# Mutations at the interface between a nanobody and FliW

The nanobody covered a surface of the flagellar assembly factor FliW made of largely hydrophobic strands and neighbouring loops, which mixed nonpolar side chains with polar and charged ones. All structures and effects on binding came from computational prediction rather than measurement.

Target sequence: MTRLGEREISTDAILHFPRGLVGLEDKRVFTLLPVREGDSPFLLLQCVTDPGLGLLVADPYSFLDDYDVKIENPDRKALKVGNIRQLAILVTVTIPQDKPEDTTLNLQGPIVINTETKIGLQIPQTEAGYPTHFRPIGS

Starting nanobody sequence: QLQLVESGGGLVQAGGSLRLSCTASGSTQLWGWFRQGPGKEREFVAVITYSGSSTYYVDSVKGRFTISRDNAKNTLYLQMNSLKSEDTAVYYCAAFVLVRGQAKTYWGKGTRVTVSS

Predicted structure:
């Protein structure tokens, strides 16, 4: 499994999500914007056609050593995978107001991006038992 | 506060061409054009990334409009060819910027384009 840290995702690219995201199926064109200067695991996944819509995302491998994302053949075909090293993984992040220690990652719904074709899919991991509110900081 | 100023709008005959410009008071990342036709909601037209390496267009303008930017002049362009009456709108420049870790969109005042038959 290729981790995001081994894969450079350009923030100067436009990403196409042919199925949108879960709950946002009609929003299909996004870009990644840095949240801060320098090297950060956090990015903003910004819809280019809807300025009011952006999702905070992160490289899960900045927080976890062992996160195995299962990608079945139909999804590999939809991503147009030629080489598994083309894929990068992001997860959505929730940071509660006034309680950054309670930050959670949704490990059940990884966003998988083919960095060569610029195609992205959100691929639910329902069989693996991953949490939707993983707390990278304690507890 | 980022300021955006559009120019280049006007009256043009169908089939004609027009070039819009937008000058920014500072750096931008994702930069684009929206438009609002009479009695319609504002709609997306085109967007370009910082380096200019990636662009995206609404289907109705593909092949007719070209977005570009000159980062040395902090200027965004929209070359509009083969204009149609349905392109009549106020065209707005929009920049997507992160301010204190929050995404914000800045808008210009708009420039009017009228396409006559």
């Amino acid at each position: 499994m290729t981790r995001l840290g081994e894969r450079e995702i350009s923030t100067d690219a436009i990403l196409h999500f042919p199925r949108g995201l879960v709950g946002l199926e009609d929003k299909r064109v996004f870009t990644l914007l840095p949240v801060r200067e320098g090297d950060s695991p956090f990015l903003l996944l910004q819809c280019v056609t809807d300025p009011g819509l952006g999702l905070l995302v992160a490289d899960p491998y900045s927080f976890l050593d062992d996160y195995d994302v299962k990608i079945e053949n139909p999804d590999r075909k939809a991503l147009k995978v030629g080489n598994i090293r083309q894929l990068a993984i992001l997860v959505t992040v929730t940071i509660p107001q006034d309680k950054p220690e309670d930050t959670t990652l949704n490990l059940q719904g990884p966003i998988v991006i083919n960095t060569e074709t610029k195609i992205g899919l959100q691929i639910p991991q329902t069989e693996a038992g991953y949490p939707t509110h993983f707390r990278p900081i304690g507890s | 506060q980022l300021q955006l100023v559009e120019s280049g709008g006007g009256l043009v005959q169908a089939g004609g061409s027009l070039r819009l410009s937008c000058t920014a008071s500072g750096s931008t990342q994702l930069w684009g054009w929206f438009r609002q036709g009479p009695g319609k909601e504002r709609e997306f037209v085109a967007v370009i990334t910082y380096s200019g390496s990636s662009t995206y267009y609404v289907d109705s303008v593909k092949g007719r409009f070209t977005i570009s930017r000159d980062n040395a002049k902090n200027t965004l362009y929209l070359q509009m060819n083969s204009l149609k009456s349905e392109d009549t709108a106020v065209y707005y420049c929009a920049a997507f910027v992160l301010v204190r870790g929050q995404a914000k969109t800045y808008w210009g005042k708009g420039t009017r384009v009228t396409v006559s038959s």

Residues are numbered sequentially along each chain, not by an antibody scheme. Each step mutated the parent, meaning the best nanobody so far.

## 1. Gln29 to Ile and Ser54 to Ile

In the starting design, Gln29 lay against target Pro34, and Ser54 against target Ala13 and Ile14. Upon mutation of both to Ile, the complex was predicted to form far less readily. The variant could not be placed reliably on the target, so its contacts offered no explanation.

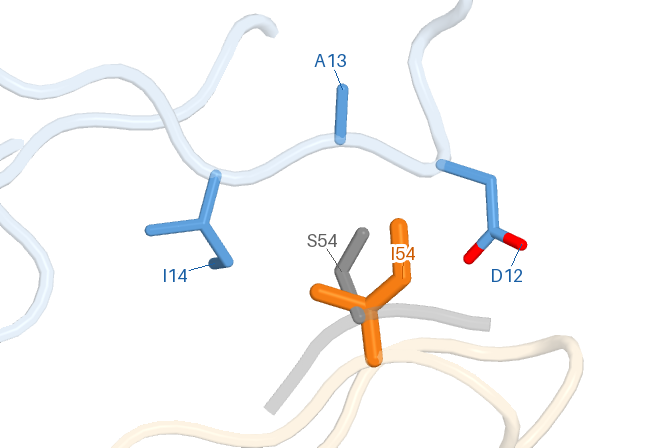
Ser54 to Ile beside target Asp12, Ala13 and Ile14, with the old side chain gray, the new one orange and target residues blue. Dashes in these pictures mark polar contacts in a single prediction; some don't hold up in repeat predictions, and the text doesn't count them.

## 2. Ala103 to Lys

Ala103, which only grazed target Leu44 and Gln46, became Lys. Of parent and variant, neither was the better predicted binder. Lys103 rested against target Leu44, but that contact apparently added little, and the starting design remained the parent.

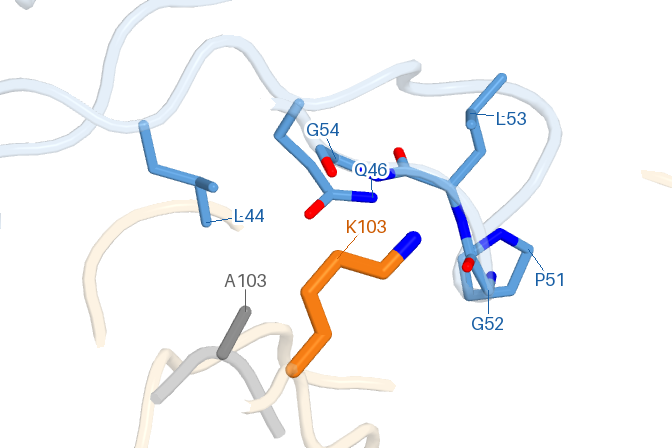
Ala103 to Lys near target Leu44, Gln46 and Pro51.

## 3. Arg100 to Asp and Gly101 to Phe

Arg100, which had no stable contact with the target, became Asp, and Gly101, which brushed target Val35, became Phe. In the prediction, the variant performed far better than the parent and replaced it.

Phe101 packed against target Val35, Phe42, Leu56 and Ile95, whereas Asp100 still lacked a steady partner. Covering this hydrophobic patch with an aromatic ring was a plausible source of the gain, although the two mutations were not tested separately.

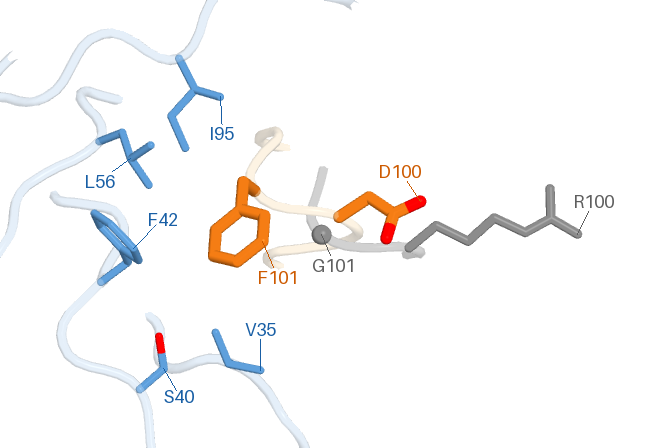
Gly101 to Phe and Arg100 to Asp, with target Val35, Phe42, Leu56 and Ile95.

## 4. Leu30 to Lys and Val47 to Met

Leu30, in contact with target Thr31 and Val48, became Lys, and Val47, also against target Val48, became Met. With these mutations, the modelled complex formed much less readily, and neither was kept.

Lys30 hydrogen-bonded to the target backbone at Thr11 and Leu32 and touched target Thr31 and Leu33, while Met47 met target Ile14, Thr31 and Val48. The cost of partly burying a charge, or of crowding in longer side chains, may have outweighed the added contacts.

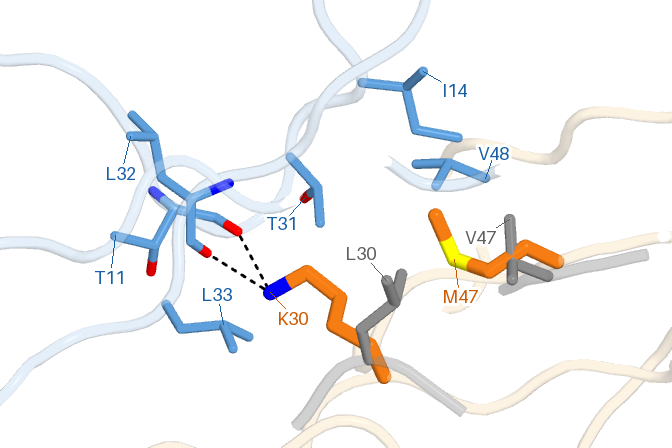
Leu30 to Lys and Val47 to Met, with target Thr11, Ile14, Thr31, Leu32, Leu33 and Val48.

## 5. Tyr56 to Trp and Ala103 to Val

Trp replaced Tyr56, which lay against target His16, Val29 and Thr49, and Val replaced Ala103, which touched target Leu44. Of the two designs, the parent was by far the better predicted binder.

Trp56 exchanged target Thr49 for Ile14, and Val103 added target Gln46. Either larger side chain might have fitted poorly, but this step could not distinguish them.

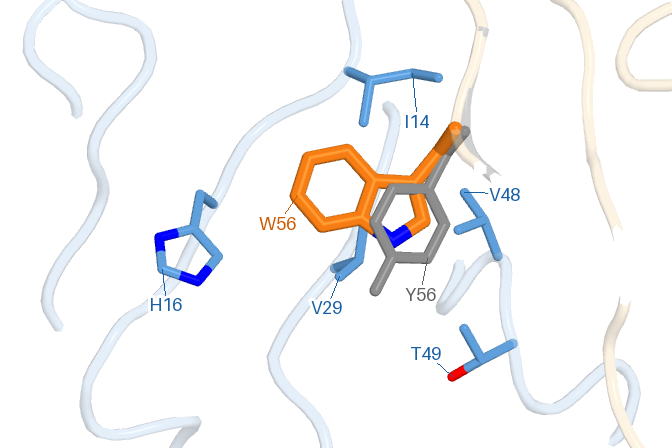
Tyr56 to Trp among target Ile14, His16, Val29 and Thr49.

## 6. Ala103 to Phe and Thr105 to Glu

Ala103, against target Leu44, became Phe, and Thr105, against target Pro51, became Glu. The variant was computed to perform far worse than the parent.

Phe103 spread over target Leu44, Gln46 and Pro51, Glu105 stayed on that proline, and binder Phe96 lost its contact with target Gln46. The two rings may have competed for space, or the carboxylate may have been ill suited to the nonpolar proline.

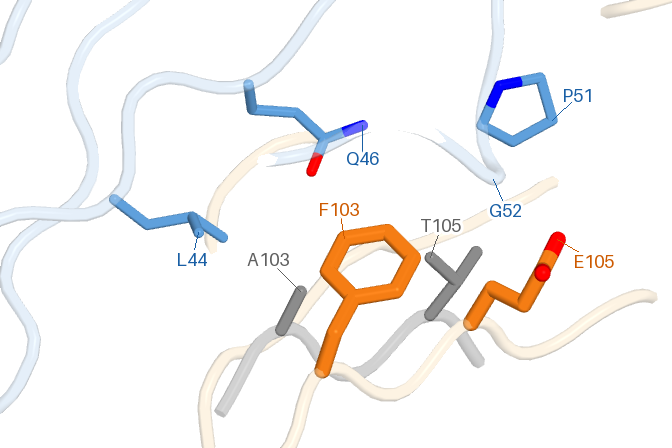
Ala103 to Phe and Thr105 to Glu, with target Leu44, Gln46 and Pro51.

## 7. Leu98 to Tyr and Phe101 to Ile

Leu98, which contacted target Leu33, Val35 and Leu44, became Tyr, while Phe101, on target Val35, Phe42, Leu56 and Ile95, became Ile. After these mutations, the complex was expected to form less readily, and the parent stood.

Tyr98 touched target Pro34 and Val35, and Ile101 retained only target Ile95. Both positions thus gave up hydrophobic contacts, and either could have contributed to the decline.

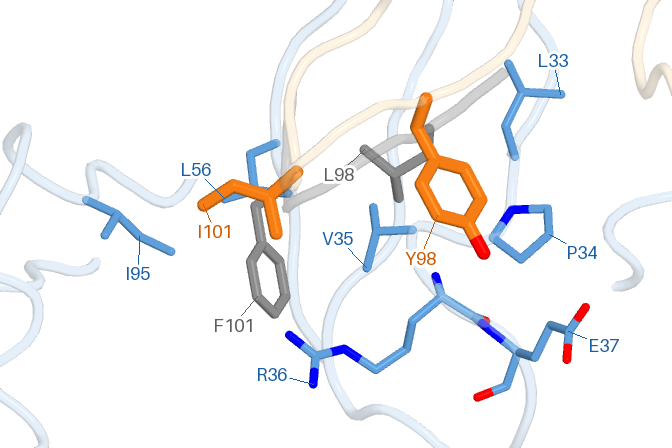
Leu98 to Tyr and Phe101 to Ile, with target Leu33, Pro34, Val35, Leu56 and Ile95.

## 8. Gln29 to Ser and Phe96 to Tyr

Ser replaced Gln29, which in this parent only skimmed target Leu33 and Pro34, and Tyr replaced Phe96, which sat on target Gln46 and Pro51. Neither design emerged as the better predicted binder, so the parent was retained.

Tyr96 preserved the ring's contacts and hydrogen-bonded to the backbone of target Val48, while Ser29 remained peripheral. The new bond may only have repaid the cost of taking a hydroxyl out of water.

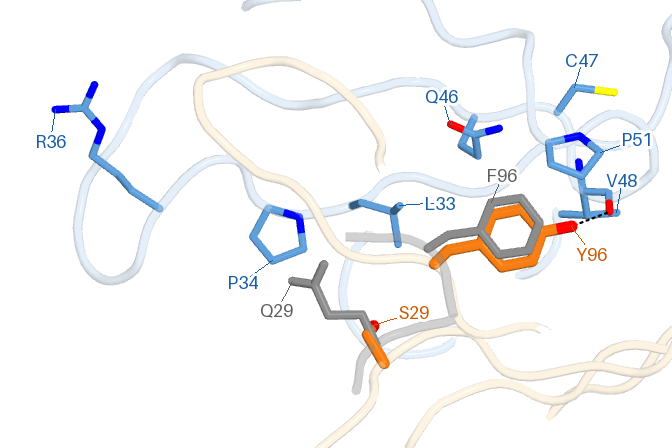
Phe96 to Tyr and Gln29 to Ser, with target Leu33, Pro34, Gln46, Val48 and Pro51.

## 9. Val47 to Ile and Phe101 to Ile

Val47, against target Val48, and Phe101, on the hydrophobic patch around target Phe42, both became Ile. As modelled, the variant performed worse than the parent.

Ile47 kept the same partner, but Ile101 again lost target Val35, Phe42 and Leu56. The parallel with step 7 suggested that the patch needed the reach of the ring, though Phe101 to Ile was never tested alone.

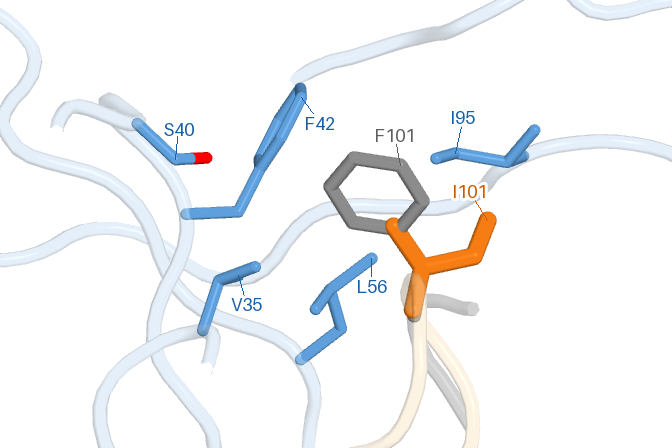
Phe101 to Ile beside target Val35, Phe42, Leu56 and Ile95.

## 10. Tyr56 to Trp

Tyr56, resting on target His16, Val29 and Thr49, became Trp with no accompanying change. Upon this mutation, the predicted complex formed far less readily.

Trp56 contacted target Ile14 and Val29 but lost His16 and Thr49, suggesting that the bulkier indole could not sit as the phenol had. This mutation alone was enough to produce a large loss like that in step 5.

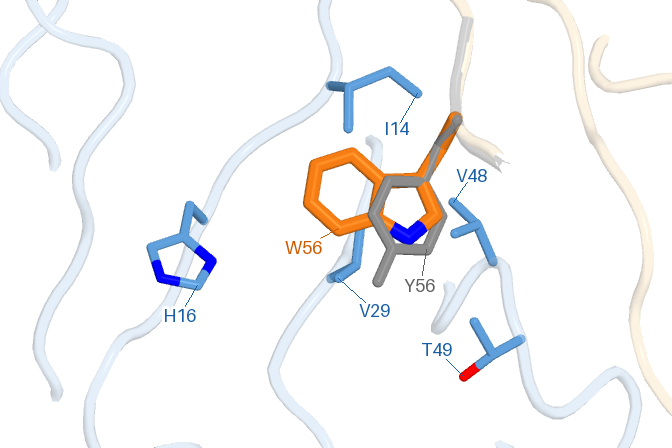
Tyr56 to Trp, with target Ile14, His16, Val29, Val48 and Thr49.

## 11. Ala103 to Lys

Ala103, touching target Leu44, again became Lys, now in a parent carrying Asp100 and Phe101. Of the two, the better predicted binder was the variant, which became the parent.

Lys103 lay along target Leu44 and Gly54 and hydrogen-bonded to the backbone of target Pro51. Lysine suits such a site because its methylenes can cover nonpolar surface while its amine reaches a carbonyl. That bond was absent in step 2 and may explain the different outcome, although other contacts also shifted, including a new hydrogen bond from binder Ser54 to the backbone of target Asp12.

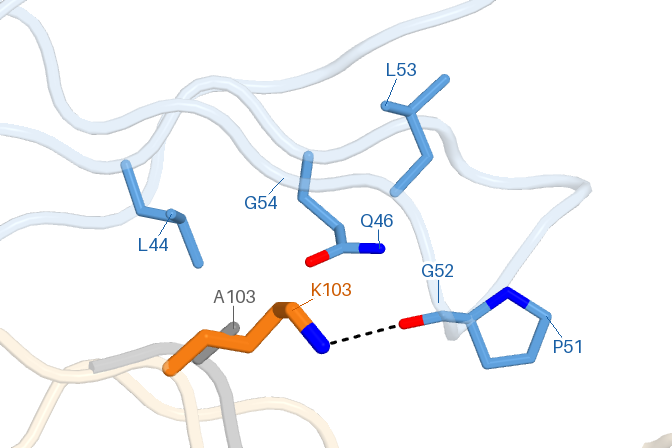
Ala103 to Lys, with target Leu44, Pro51, Gly52 and Gly54.

## 12. Thr55 to Asp and Leu98 to Asn

Thr55, which grazed target Ile14, became Asp. Asn replaced Leu98, which contacted target Pro34, Val35, Leu43, Leu44 and Leu56 and shared a backbone hydrogen bond with target Arg36. The variant was predicted to perform on par with the parent and was not carried forward.

Asp55 remained marginal, and Asn98 kept target Pro34, Val35 and Leu44. A new backbone hydrogen bond between binder Asp100 and target Val35 may have offset the lost packing.

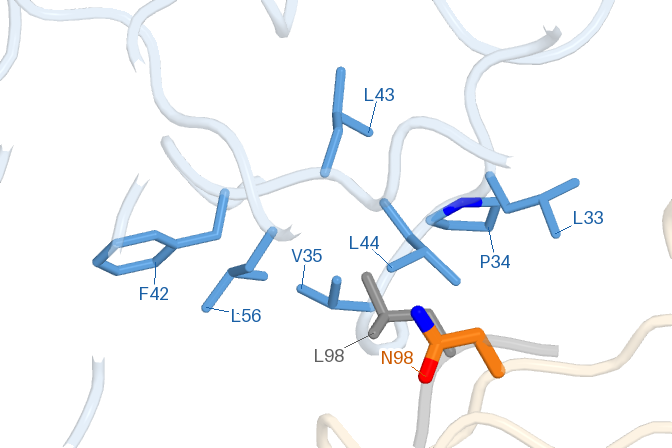
Leu98 to Asn among target Pro34, Val35, Leu43, Leu44 and Leu56.

## 13. Leu30 to Val

Leu30, against target Thr31 and Val48, was shortened to Val. The complex was computed to form about as readily as before, and Leu30 was retained.

Val30 touched target Thr31 and Leu33, so a smaller nonpolar side chain appeared adequate. The hydrogen bond from binder Lys103 moved along the target backbone from Pro51 to Gly52.

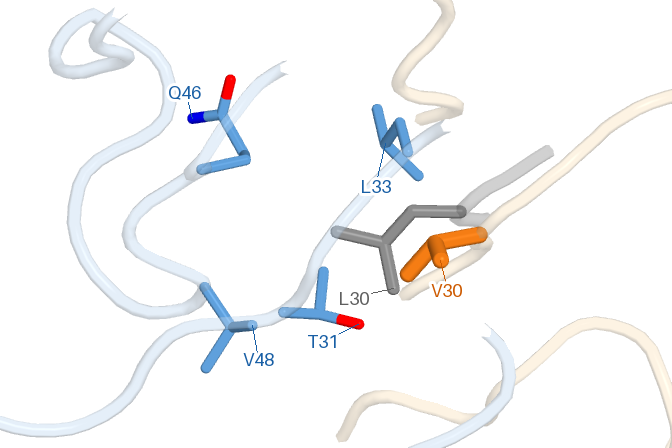
Leu30 to Val near target Thr31, Leu33 and Val48.

## 14. Ser51 to Asp

Ser51, hydrogen-bonded to target Asp12 through both backbone and side chain, became Asp. Between parent and variant, the parent was much the better predicted binder.

Asp51 placed a negative charge next to target Asp12. Both bonds disappeared, as did one from binder Thr49 to the same aspartate. Charge repulsion and the disrupted hydrogen bonding probably explained the loss.

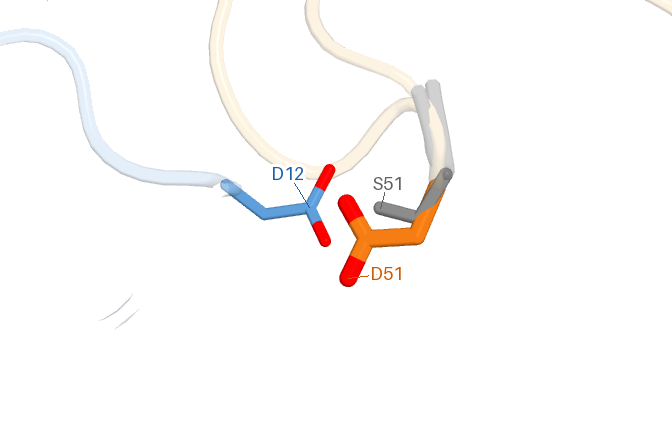
Ser51 to Asp beside target Asp12.

## 15. Gln29 to Pro and Ser54 to Gln

Pro replaced Gln29, which now touched target Leu33 and Arg36 and hydrogen-bonded to the backbone of target Pro34. Gln replaced Ser54, which touched target Ala13 and bonded to the backbone of target Asp12. The variant's predicted performance fell far below the parent's.

Pro29 only brushed target Leu33, Gln54 bonded to the backbone of target Ile14 instead, and binder Leu98 lost its backbone bond to target Arg36. Proline may have distorted its loop, or position 54 may have lacked room. As in step 1, the two effects could not be separated.

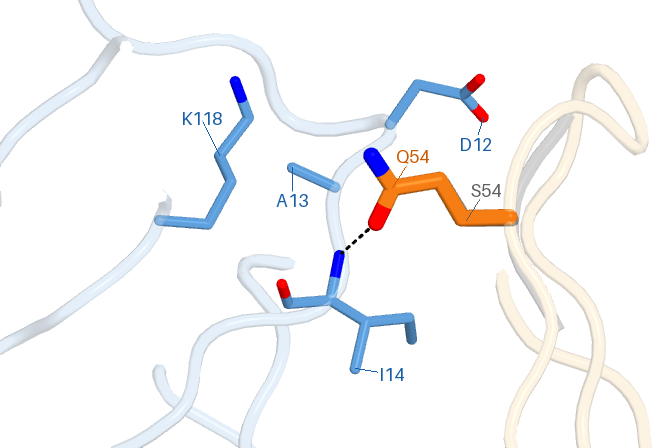
Ser54 to Gln, with target Asp12, Ala13 and Ile14.

## 16. Phe96 to Ile and Leu98 to Val

Phe96, on target Gln46 and Pro51, became Ile, and Leu98, in contact with target Pro34, Val35, Arg36, Leu43, Leu44 and Leu56, became Val. Upon these mutations, the complex was predicted to form more readily, and both were kept.

Ile96 held the same partners, while Val98 touched only target Leu33 and Val35. Binder Asp100 and Phe101 both gained backbone hydrogen bonds with target Val35, and Phe101 regained target Leu56, which it had lost in step 11. The smaller side chains may together have let the loop settle against the target backbone.

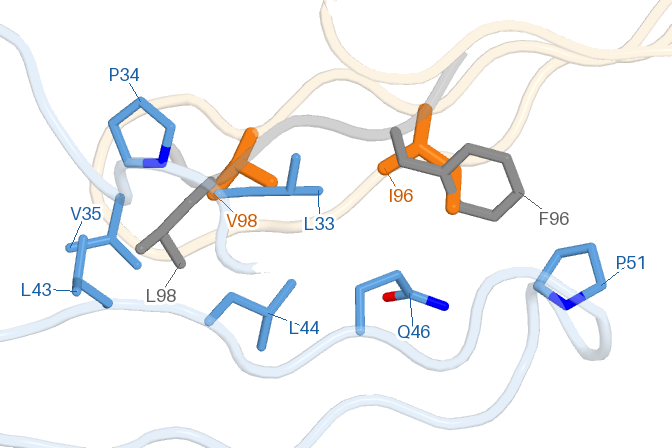
Leu98 to Val and Phe96 to Ile, with target Leu33, Val35, Leu44, Gln46 and Pro51.

## The final design and the preferences of FliW

The best design was that of step 16, which carried Phe96 to Ile, Leu98 to Val, Arg100 to Asp, Gly101 to Phe and Ala103 to Lys. Its interface was modelled with confidence, and its predicted binding was far better than that of the starting design.

Final nanobody sequence: QLQLVESGGGLVQAGGSLRLSCTASGSTQLWGWFRQGPGKEREFVAVITYSGSSTYYVDSVKGRFTISRDNAKNTLYLQMNSLKSEDTAVYYCAAIVVVDFQKKTYWGKGTRVTVSS

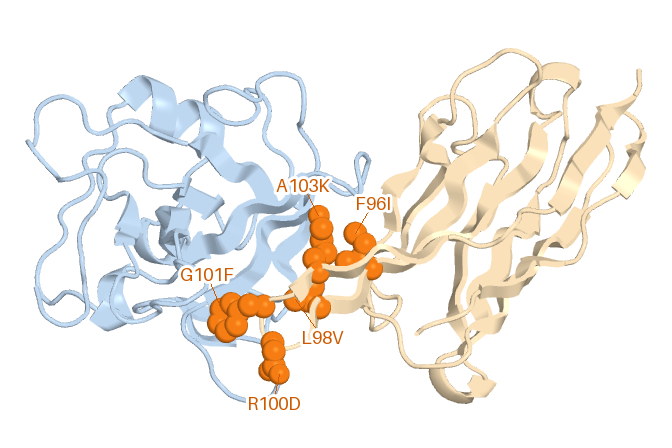
The final complex, with the target pale blue, the binder pale orange and side chains that differ from the start as orange spheres.

The predictions favored Phe at binder position 101, introduced together with Asp100, over target Val35, Phe42 and Leu56. In that setting they preferred Lys103, which lay along target Leu44 and bonded to target Gln46 and the Pro51 backbone. They also favored the compact aliphatic pair Ile96 and Val98, with the adjoining loop backbone bonded to target Val35.

Elsewhere, the favored design surrounded target Asp12 with small hydroxyl-bearing binder residues: Thr49, Ser51, Ser53 and Ser54. Binder Tyr56 covered target Ile14, His16 and Val29, Leu or Val served at binder position 30, and binder Phe34, Phe44, Val47 and Trp107 packed around the target loop from Val48 to Pro51.

The predictions most clearly disfavored Asp at binder position 51 and Trp at 56. They also disfavored Ile101, Lys30 with Met47, Phe103 with Glu105, and larger residues at 54 combined with changes at 29, although that evidence came only from paired mutations.